The target was a bacterial protein containing a HicB-like antitoxin domain.

Target sequence: MIVGILFEKIQDKDFPAGYYYAHIPSLGLTTHGFGIEGAIEAAKDLISLWMAEKKANDETFNISPELLYSTIEINENAIQSA

Starting nanobody, numbered sequentially along the chain: EVQLVESGGGVVQPGGSLRLSCAASGFTFSDSEMEWVRQAPGKGPEWVSSIFPGTDTPLYADSVKGRFTISRDNSKNTLYLQMNSLRPEDTALYYCARGLSGFFNPELALFGYSSQGTLVTVSS

The predicted pose of the binder on its target:
Amino acid sequence: MIVGILFEKIQDKDFPAGYYYAHIPSLGLTTHGFGIEGAIEAAKDLISLWMAEKKANDETFNISPELLYSTIEINENAIQSA
Amino acid sequence: EVQLVESGGGVVQPGGSLRLSCAASGFTFSDSEMEWVRQAPGKGPEWVSSIFPGTDTPLYADSVKGRFTISRDNSKNTLYLQMNSLRPEDTALYYCARGLSGFFNPELALFGYSSQGTLVTVSS
Repeated sequence: MIVGILFEKIQDKDFPAGYYYAHIPSLGLTTHGFGIEGAIEAAKDLISLWMAEKKANDETFNISPELLYSTIEINENAIQSA
Repeated sequence: EVQLVESGGGVVQPGGSLRLSCAASGFTFSDSEMEWVRQAPGKGPEWVSSIFPGTDTPLYADSVKGRFTISRDNSKNTLYLQMNSLRPEDTALYYCARGLSGFFNPELALFGYSSQGTLVTVSS
């Protein structure tokens, strides 16, 4: 099974240095780990736990393999009061 | 086999203090992020605090910051939660878990690595 992961370096001052978020958009899951390697291992563990919970609850799941990443340009002067 | 056993819960009046303990076995405790998650009666689980391995850096939910202190003793494979200035809304079952981001996934944390919990009741 192939699952897309988006990594984000954690810049929150409360976290120890060197940690990354691992976002798993197809499953709506997020975790973290030390370095990219630690974040990958945490993601594998979290996904395994998620699947075990689904099986324990007799739930099926469908994972979309399609994950697209892109960028858009934002006009800084377009911000308005809501 | 991973085992986590919570203790130290009880009944206390508002403003009181309790210290929870979590005895851990079946994994390398000193290499593991550890966390506390609580579940109030009739509510979903809520992440309370985490402690990172190595640095012992703590993280706290805003609702407990300044009142609770997480700590660990790697020589005893034991996690602690010192709870001061307790309020009625702190009434819950408290669970320890090996951290897989209980902050984001408190229900999964309870499913995977938590055990029976320890009950804290804060009432006059």

All structures and binding changes described here were predicted by computation, not observed in experiments.

## S101H

Binder residue S101, which had no steady contact with the target, was replaced by histidine. Compared with the starting nanobody, S101H was predicted to enhance affinity, and this variant became the working design. The histidine formed hydrogen bonds with target T31 and D45 and packed against T31, A42 and L46. Nearby, binder L108 gained contact with target L29 and L46, while binder L100 left target D45. Imidazole probably suited this partly polar site because it combines a flat packing surface with two nitrogens able to form hydrogen bonds.

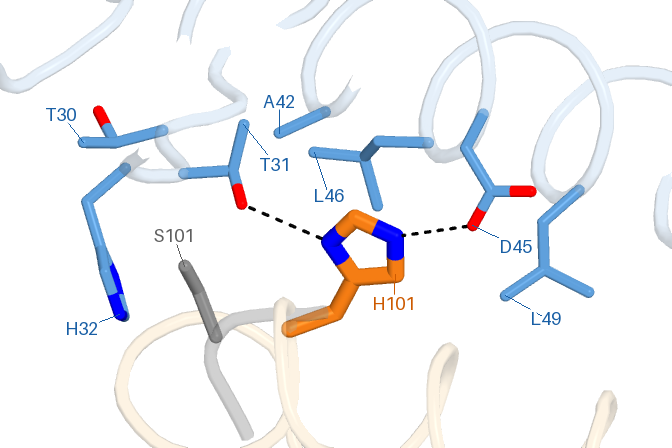
S101H is shown with the old side chain in gray, the new one in orange, and target residues including T31, A42, D45 and L46 in blue. These views use one predicted model apiece and draw its polar contacts as dashes; some don't hold up in repeat predictions, and the text doesn't count them.

## N105L

In the working design, N105 rested against target L46. With N105L, the binder was predicted to bind more loosely, and asparagine was retained. The leucine only grazed target L29 and L46, and binder L108 lost contact with both, although binder F104 reached target T31. The added hydrophobic surface apparently found little to pack against.

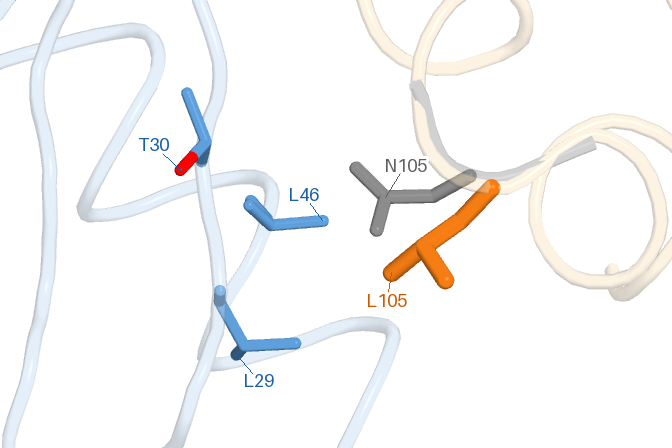
N105L is shown beside target L29, T30 and L46.

## H101F

Phenylalanine replaced the binder histidine that bonded to target T31 and D45. H101F was computed to be unfavorable for binding and was not kept. The new ring lay against target D45, L46 and L49 but made neither hydrogen bond, and binder L108 lost target L29 and L46. This suggested that the position depended on histidine's polar atoms as well as its shape.

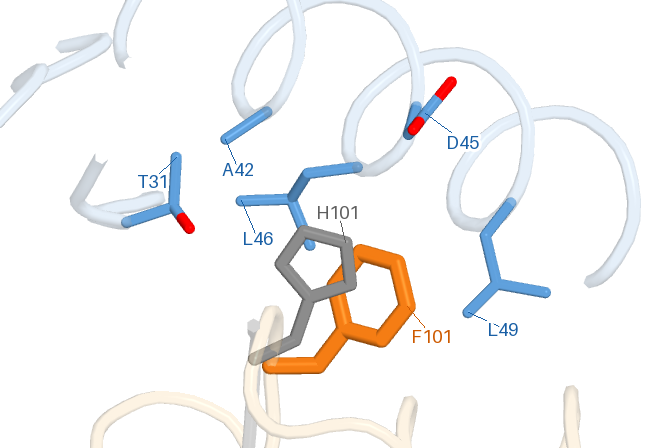
H101F is shown among target T31, A42, D45, L46 and L49.

## L100I/F111W

Binder L100 touched target A42 and bonded through its backbone to T31, while binder F111 lay along the target helix at L49, A52, E53 and A56. After L100I/F111W, the binder was expected to bind far more loosely, so the working design stood. The variant could not be placed reliably on the target, leaving no contacts to explain the loss or divide it between the mutations.

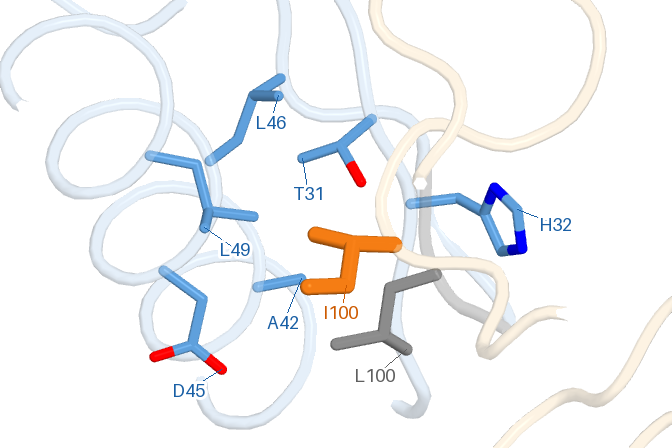
L100I is shown with target residues including T31, H32 and A42.

## L100P

Binder L100, with its contacts to target T31 and A42, was next changed to proline. Judged against the working design, the L100P variant's modelled hold on the target was firmer, and the mutation was carried forward. Proline packed against target H32 in place of leucine's contacts, and binder L108 lost target L29. Proline has no backbone NH to donate, but its ring restricts the chain, and it may have held the loop in a shape suited to binding.

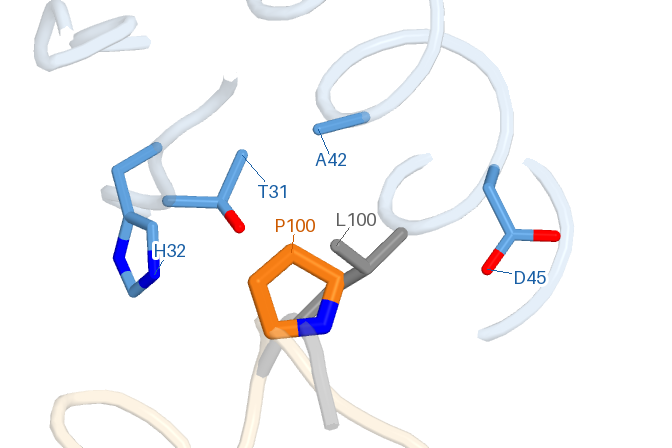
L100P is shown near target T31, H32, A42 and D45.

## T57I/P100N

Binder T57 touched target P16, and binder P100 touched target H32. Compared with the working design, T57I/P100N was predicted to reduce affinity and was set aside. Both contacts survived, and N100 added hydrogen bonds from its own backbone to target T31 and to the backbone of target H32. The contacts did not explain the decline, which could have come from losing proline's rigidity, from the isoleucine, or from both.

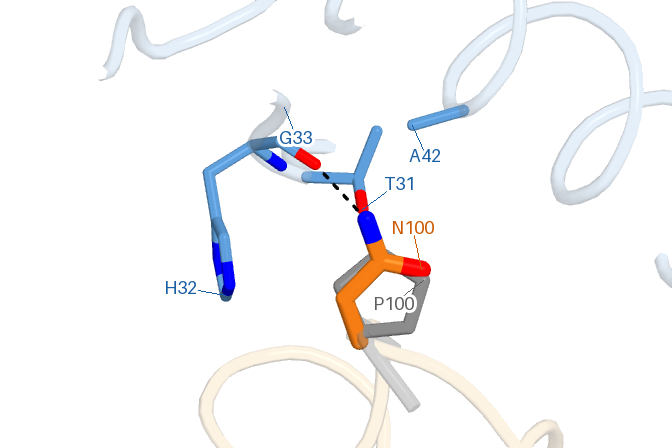
P100N is shown beside target T31, H32, G33 and A42.

## L59P/P100Y

This variant altered binder L59, which lay against target D14 and F15, and binder P100, next to target H32. L59P/P100Y was computed to be strongly unfavorable for binding, and neither mutation was kept. P59 retained only target D14, and binder T57 lost target P16. Y100 exchanged target H32 for A42 and a backbone hydrogen bond to T31. Thinner packing on the target's D14–P16 loop and a less constrained binder loop around position 100 may both have contributed.

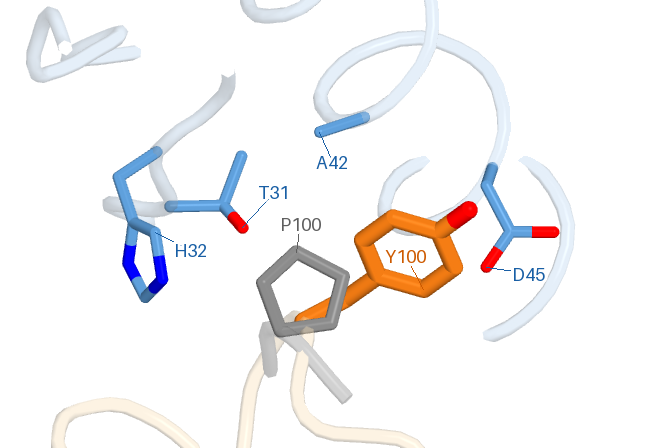
P100Y is shown with target T31, H32, A42 and D45.

## P100I

The binder proline that touched target H32 was then replaced on its own. After P100I, binding was expected to be much looser, and proline stayed. Yet isoleucine contacted both H32 and A42 of the target, and binder N105 gained a hydrogen bond to the backbone of target T30. Since the contacts offered no explanation, a plausible cause was conformational: a β-branched residue favors different backbone angles from proline.

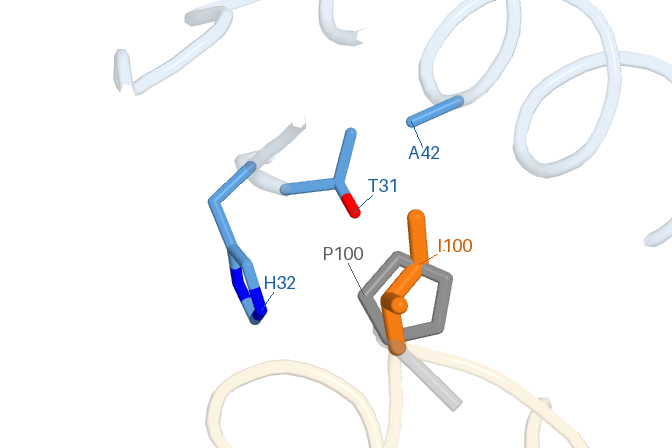
P100I is shown next to target T31, H32 and A42.

## E33T/F111N

Binder E33 packed against target H32 and formed a hydrogen bond with it, while binder F111 covered target A52, E53 and A56. The E33T/F111N variant's predicted hold was looser than that of the working design, which was retained. T33 made no lasting contact, and N111 traded the ring's packing for a hydrogen bond to target E53. Both replacements were probably too small to do the original work, though their separate costs were unknown.

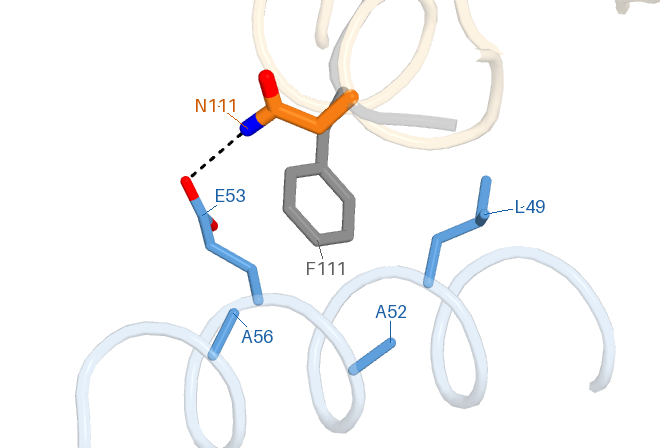
F111N is shown along target L49, A52, E53 and A56.

## T57K/F111L

The mutations here fell on binder T57, against target P16, and binder F111, against target A52, E53 and A56. T57K/F111L was predicted to roughly preserve affinity and was not adopted. Lysine stretched along target D14, F15 and P16 and bonded to the backbone of K13, whereas leucine touched only target E53. A gain at the loop may have offset a loss at the helix, or neither may have mattered much.

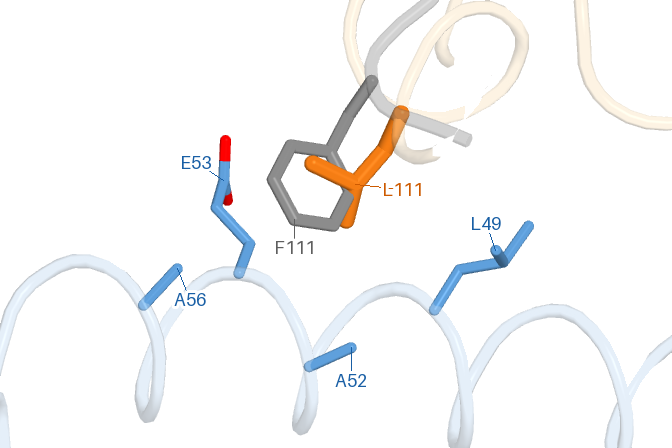
F111L is shown beside target L49, A52, E53 and A56.

## F104Y/N105F

Binder F104 sat against target Y21 and T30, and binder N105 against target L46. With F104Y/N105F, the binder was predicted to bind more tightly, and both mutations entered the working design. Y104 kept the old contacts, added target T31 and H32, and formed a hydrogen bond with H32. F105 spread over target L29, T30 and L46. Binder F103 also reached target F15, while binder L108 left target L46. The new hydrogen bond and the broader packing were both plausible sources of the gain.

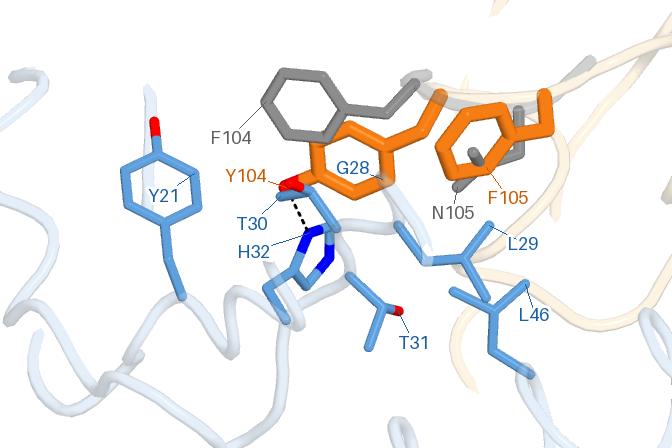
F104Y/N105F is shown with target residues including Y21, L29, T30, T31, H32 and L46.

## F105I

Isoleucine replaced the binder ring that spanned target L29, T30 and L46. F105I was computed to be about neutral for binding, and phenylalanine remained. The isoleucine merely brushed target L29, which suggested that extensive packing at position 105 was dispensable with Y104 present in the binder.

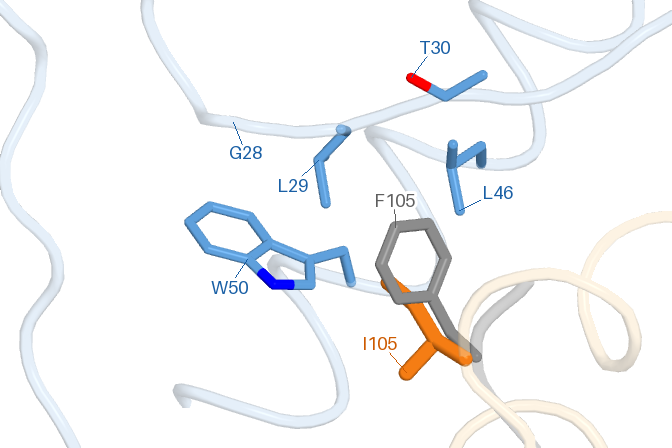
F105I is shown near target G28, L29, T30, L46 and W50.

## P58T

Binder P58 made only glancing contact with target D14. After P58T, the binder was expected to bind much as before, and the working design was unchanged. Threonine touched target D14 just as lightly. This peripheral position apparently had little need of proline's rigidity.

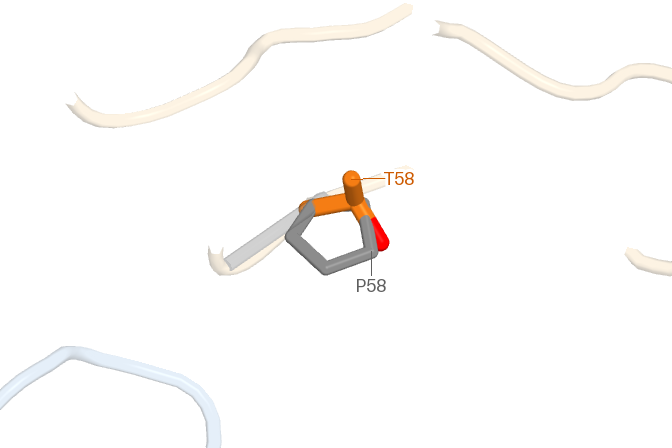
P58T is shown with no target residue close enough to be drawn.

## F105Q

Binder F105, lying across target L29, T30 and L46, was changed to glutamine. The F105Q variant's modelled hold was neither appreciably firmer nor looser, and the mutation was not taken up. Glutamine packed against target L29 and bonded to the backbone of T30. Together with F105I, this implied a tolerant position and pointed indirectly to F104Y as the more useful half of the earlier pair. It left unclear why leucine had fared worse than asparagine here in an earlier working design.

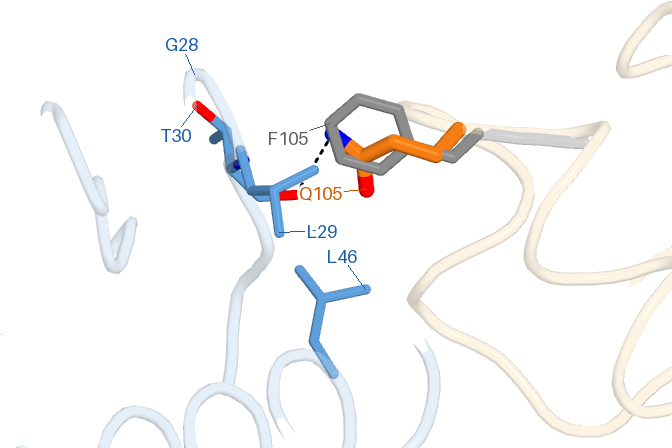
F105Q is shown beside target G28, L29, T30 and L46.

## L59F/F111Y

Binder L59 contacted target D14 and F15, and binder F111 now contacted target L49, A52, E53 and A56. Compared with the working design, L59F/F111Y was predicted to reduce affinity and was dropped. F59 kept leucine's partners, while Y111 bonded to the backbone of target A52 but lost L49. Packing also lapsed between binder E33 and target H32, and between binder F103 and target F15. Either larger side chain may have shifted the binder enough to disturb these contacts.

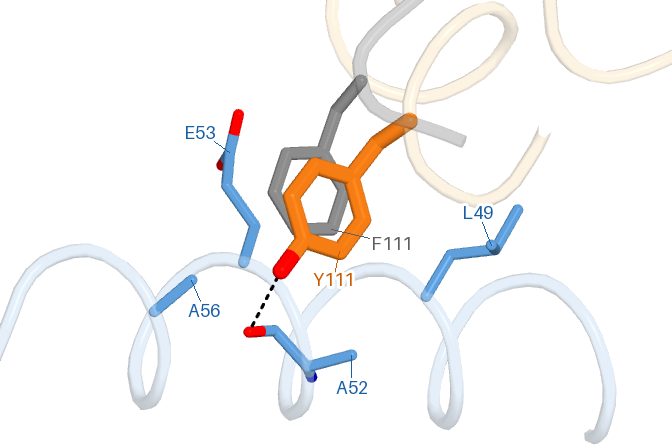
F111Y is shown against target L49, A52, E53 and A56.

## Y104L/F111D

Binder Y104 engaged target Y21, T30, T31 and H32, and binder F111 covered the target helix from L49 to A56. With Y104L/F111D, the binder was predicted to bind far more loosely, so both aromatic residues stayed. L104 touched only target T30, D111 sat close to the likewise negative target E53, and binder L108 lost target L49. Reduced packing, the missing hydrogen bond to target H32 and charge repulsion probably acted together.

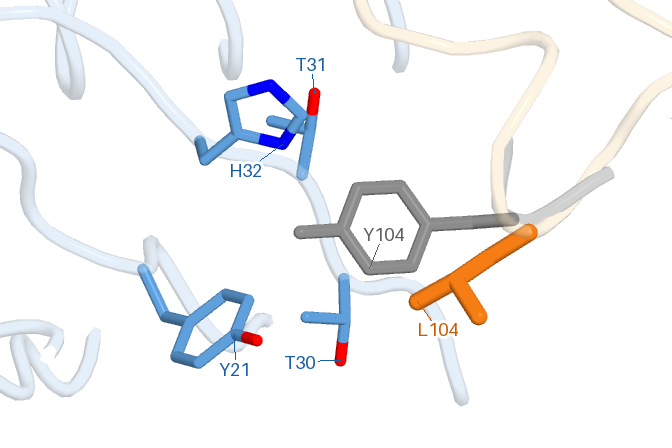
Y104L is shown with target Y21, T30, T31 and H32.

## L59F/L108S

Binder L59 lay against target D14 and F15, and binder L108 against target L49, W50 and E53. L59F/L108S was computed to be strongly unfavorable for binding and was discarded. No dependable bound arrangement emerged, so the new contacts were unknown. A small, polar serine would plausibly cover the helix's hydrophobic face poorly, but L59F was never tested alone and could have shared the cost.

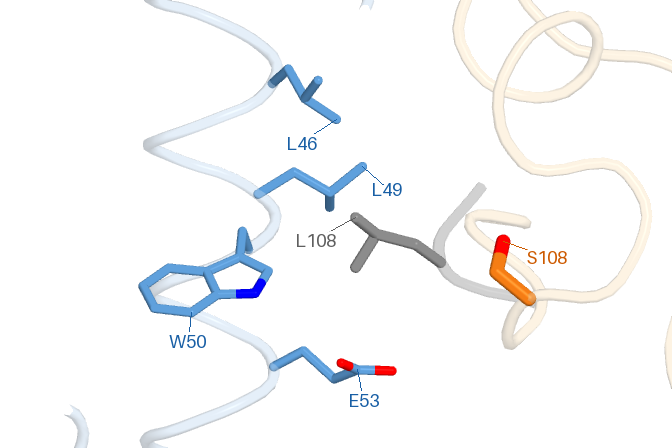
L108S, with the variant laid onto the working design's pose, is shown near target L46, L49, W50 and E53.

## F52L/P53W

Binder F52 packed against target F15, P16 and Y19, while binder P53 just reached Y19. After F52L/P53W, binding was expected to be looser, and the working design stood. L52 kept the same partners, and W53 added packing against target F34 and a hydrogen bond from its backbone to target Y19. Binder P100 gained target A42, but binder F103 lost target F15. These contacts did not readily explain the result, although leucine's smaller surface or the loss of proline's constraint could have played a part.

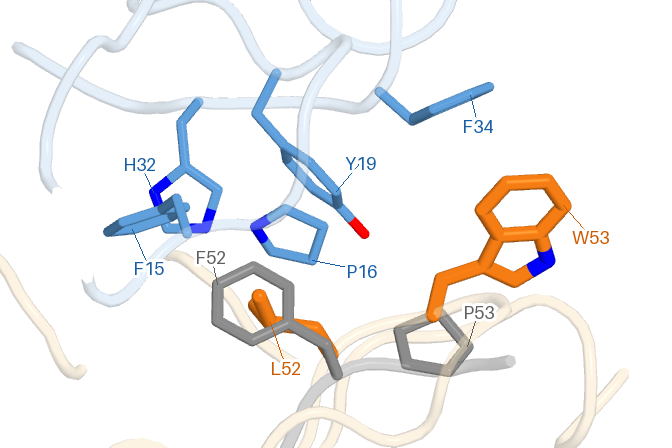
F52L/P53W is shown among target F15, P16, Y19, H32 and F34.

## T57S

Serine replaced binder T57, which rested on target P16. Compared with the working design, T57S was predicted to leave affinity about the same, and threonine was kept. Serine still touched target P16, although binder F103 lost target F15. Neither that contact nor threonine's methyl group appeared essential.

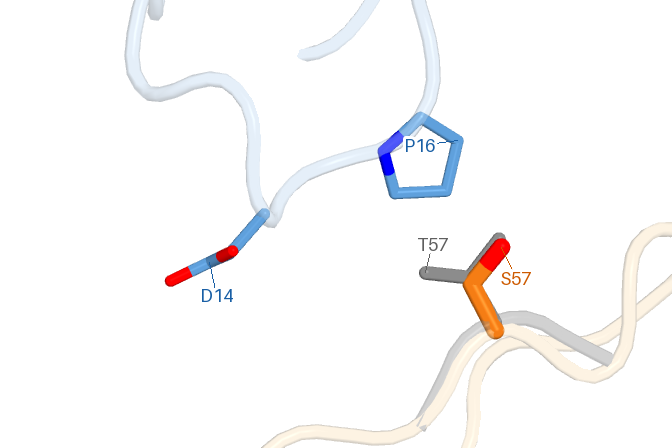
T57S is shown beside target D14 and P16.

## The final design and the target's preferences

The best design carried L100P/S101H/F104Y/N105F. It was predicted to bind far better than the starting nanobody, and its interface was modelled with confidence.

Final sequence: EVQLVESGGGVVQPGGSLRLSCAASGFTFSDSEMEWVRQAPGKGPEWVSSIFPGTDTPLYADSVKGRFTISRDNSKNTLYLQMNSLRPEDTALYYCARGPHGFYFPELALFGYSSQGTLVTVSS

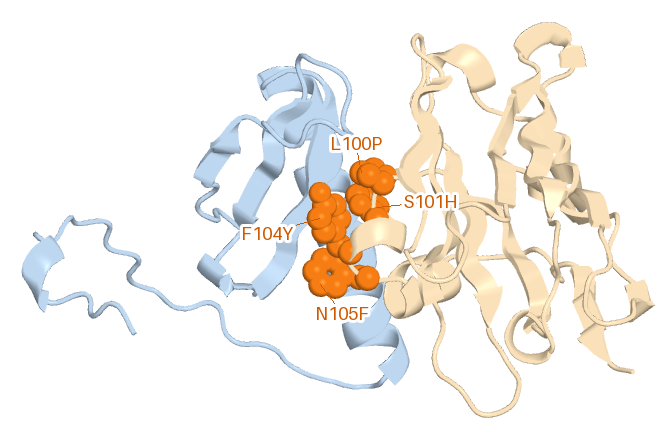
The final complex is shown with the target in pale blue, the binder in pale orange, and the side chains that differ from the start as orange spheres.

At the center of the site, the predictions favored binder rings that could both pack and form hydrogen bonds. Histidine at 101 linked the target's strand at T31 to its helix at D45, and tyrosine at 104 covered target Y21 and T30–H32. Proline was preferred at binder position 100, probably for the shape it gave the loop.

Around that center, the evidence came from paired mutations and was less certain. The predictions favored keeping the binder's hydrophobic L108 and F111 against the target helix from L49 to A56, its F52 and L59 against the target's D14–P16 loop, and its E33 within bonding reach of target H32. Binder positions 57, 58 and 105 allowed more freedom, accepting serine, threonine, and isoleucine or glutamine, respectively.

The predictions argued against isoleucine at binder position 100 and a nonpolar ring at 101, and more tentatively against a small polar residue at 108 or a negative charge facing target E53. Additional contacts alone did not ensure better predicted binding: several variants gained hydrogen bonds and still fell behind when they also gave up a proline or established packing.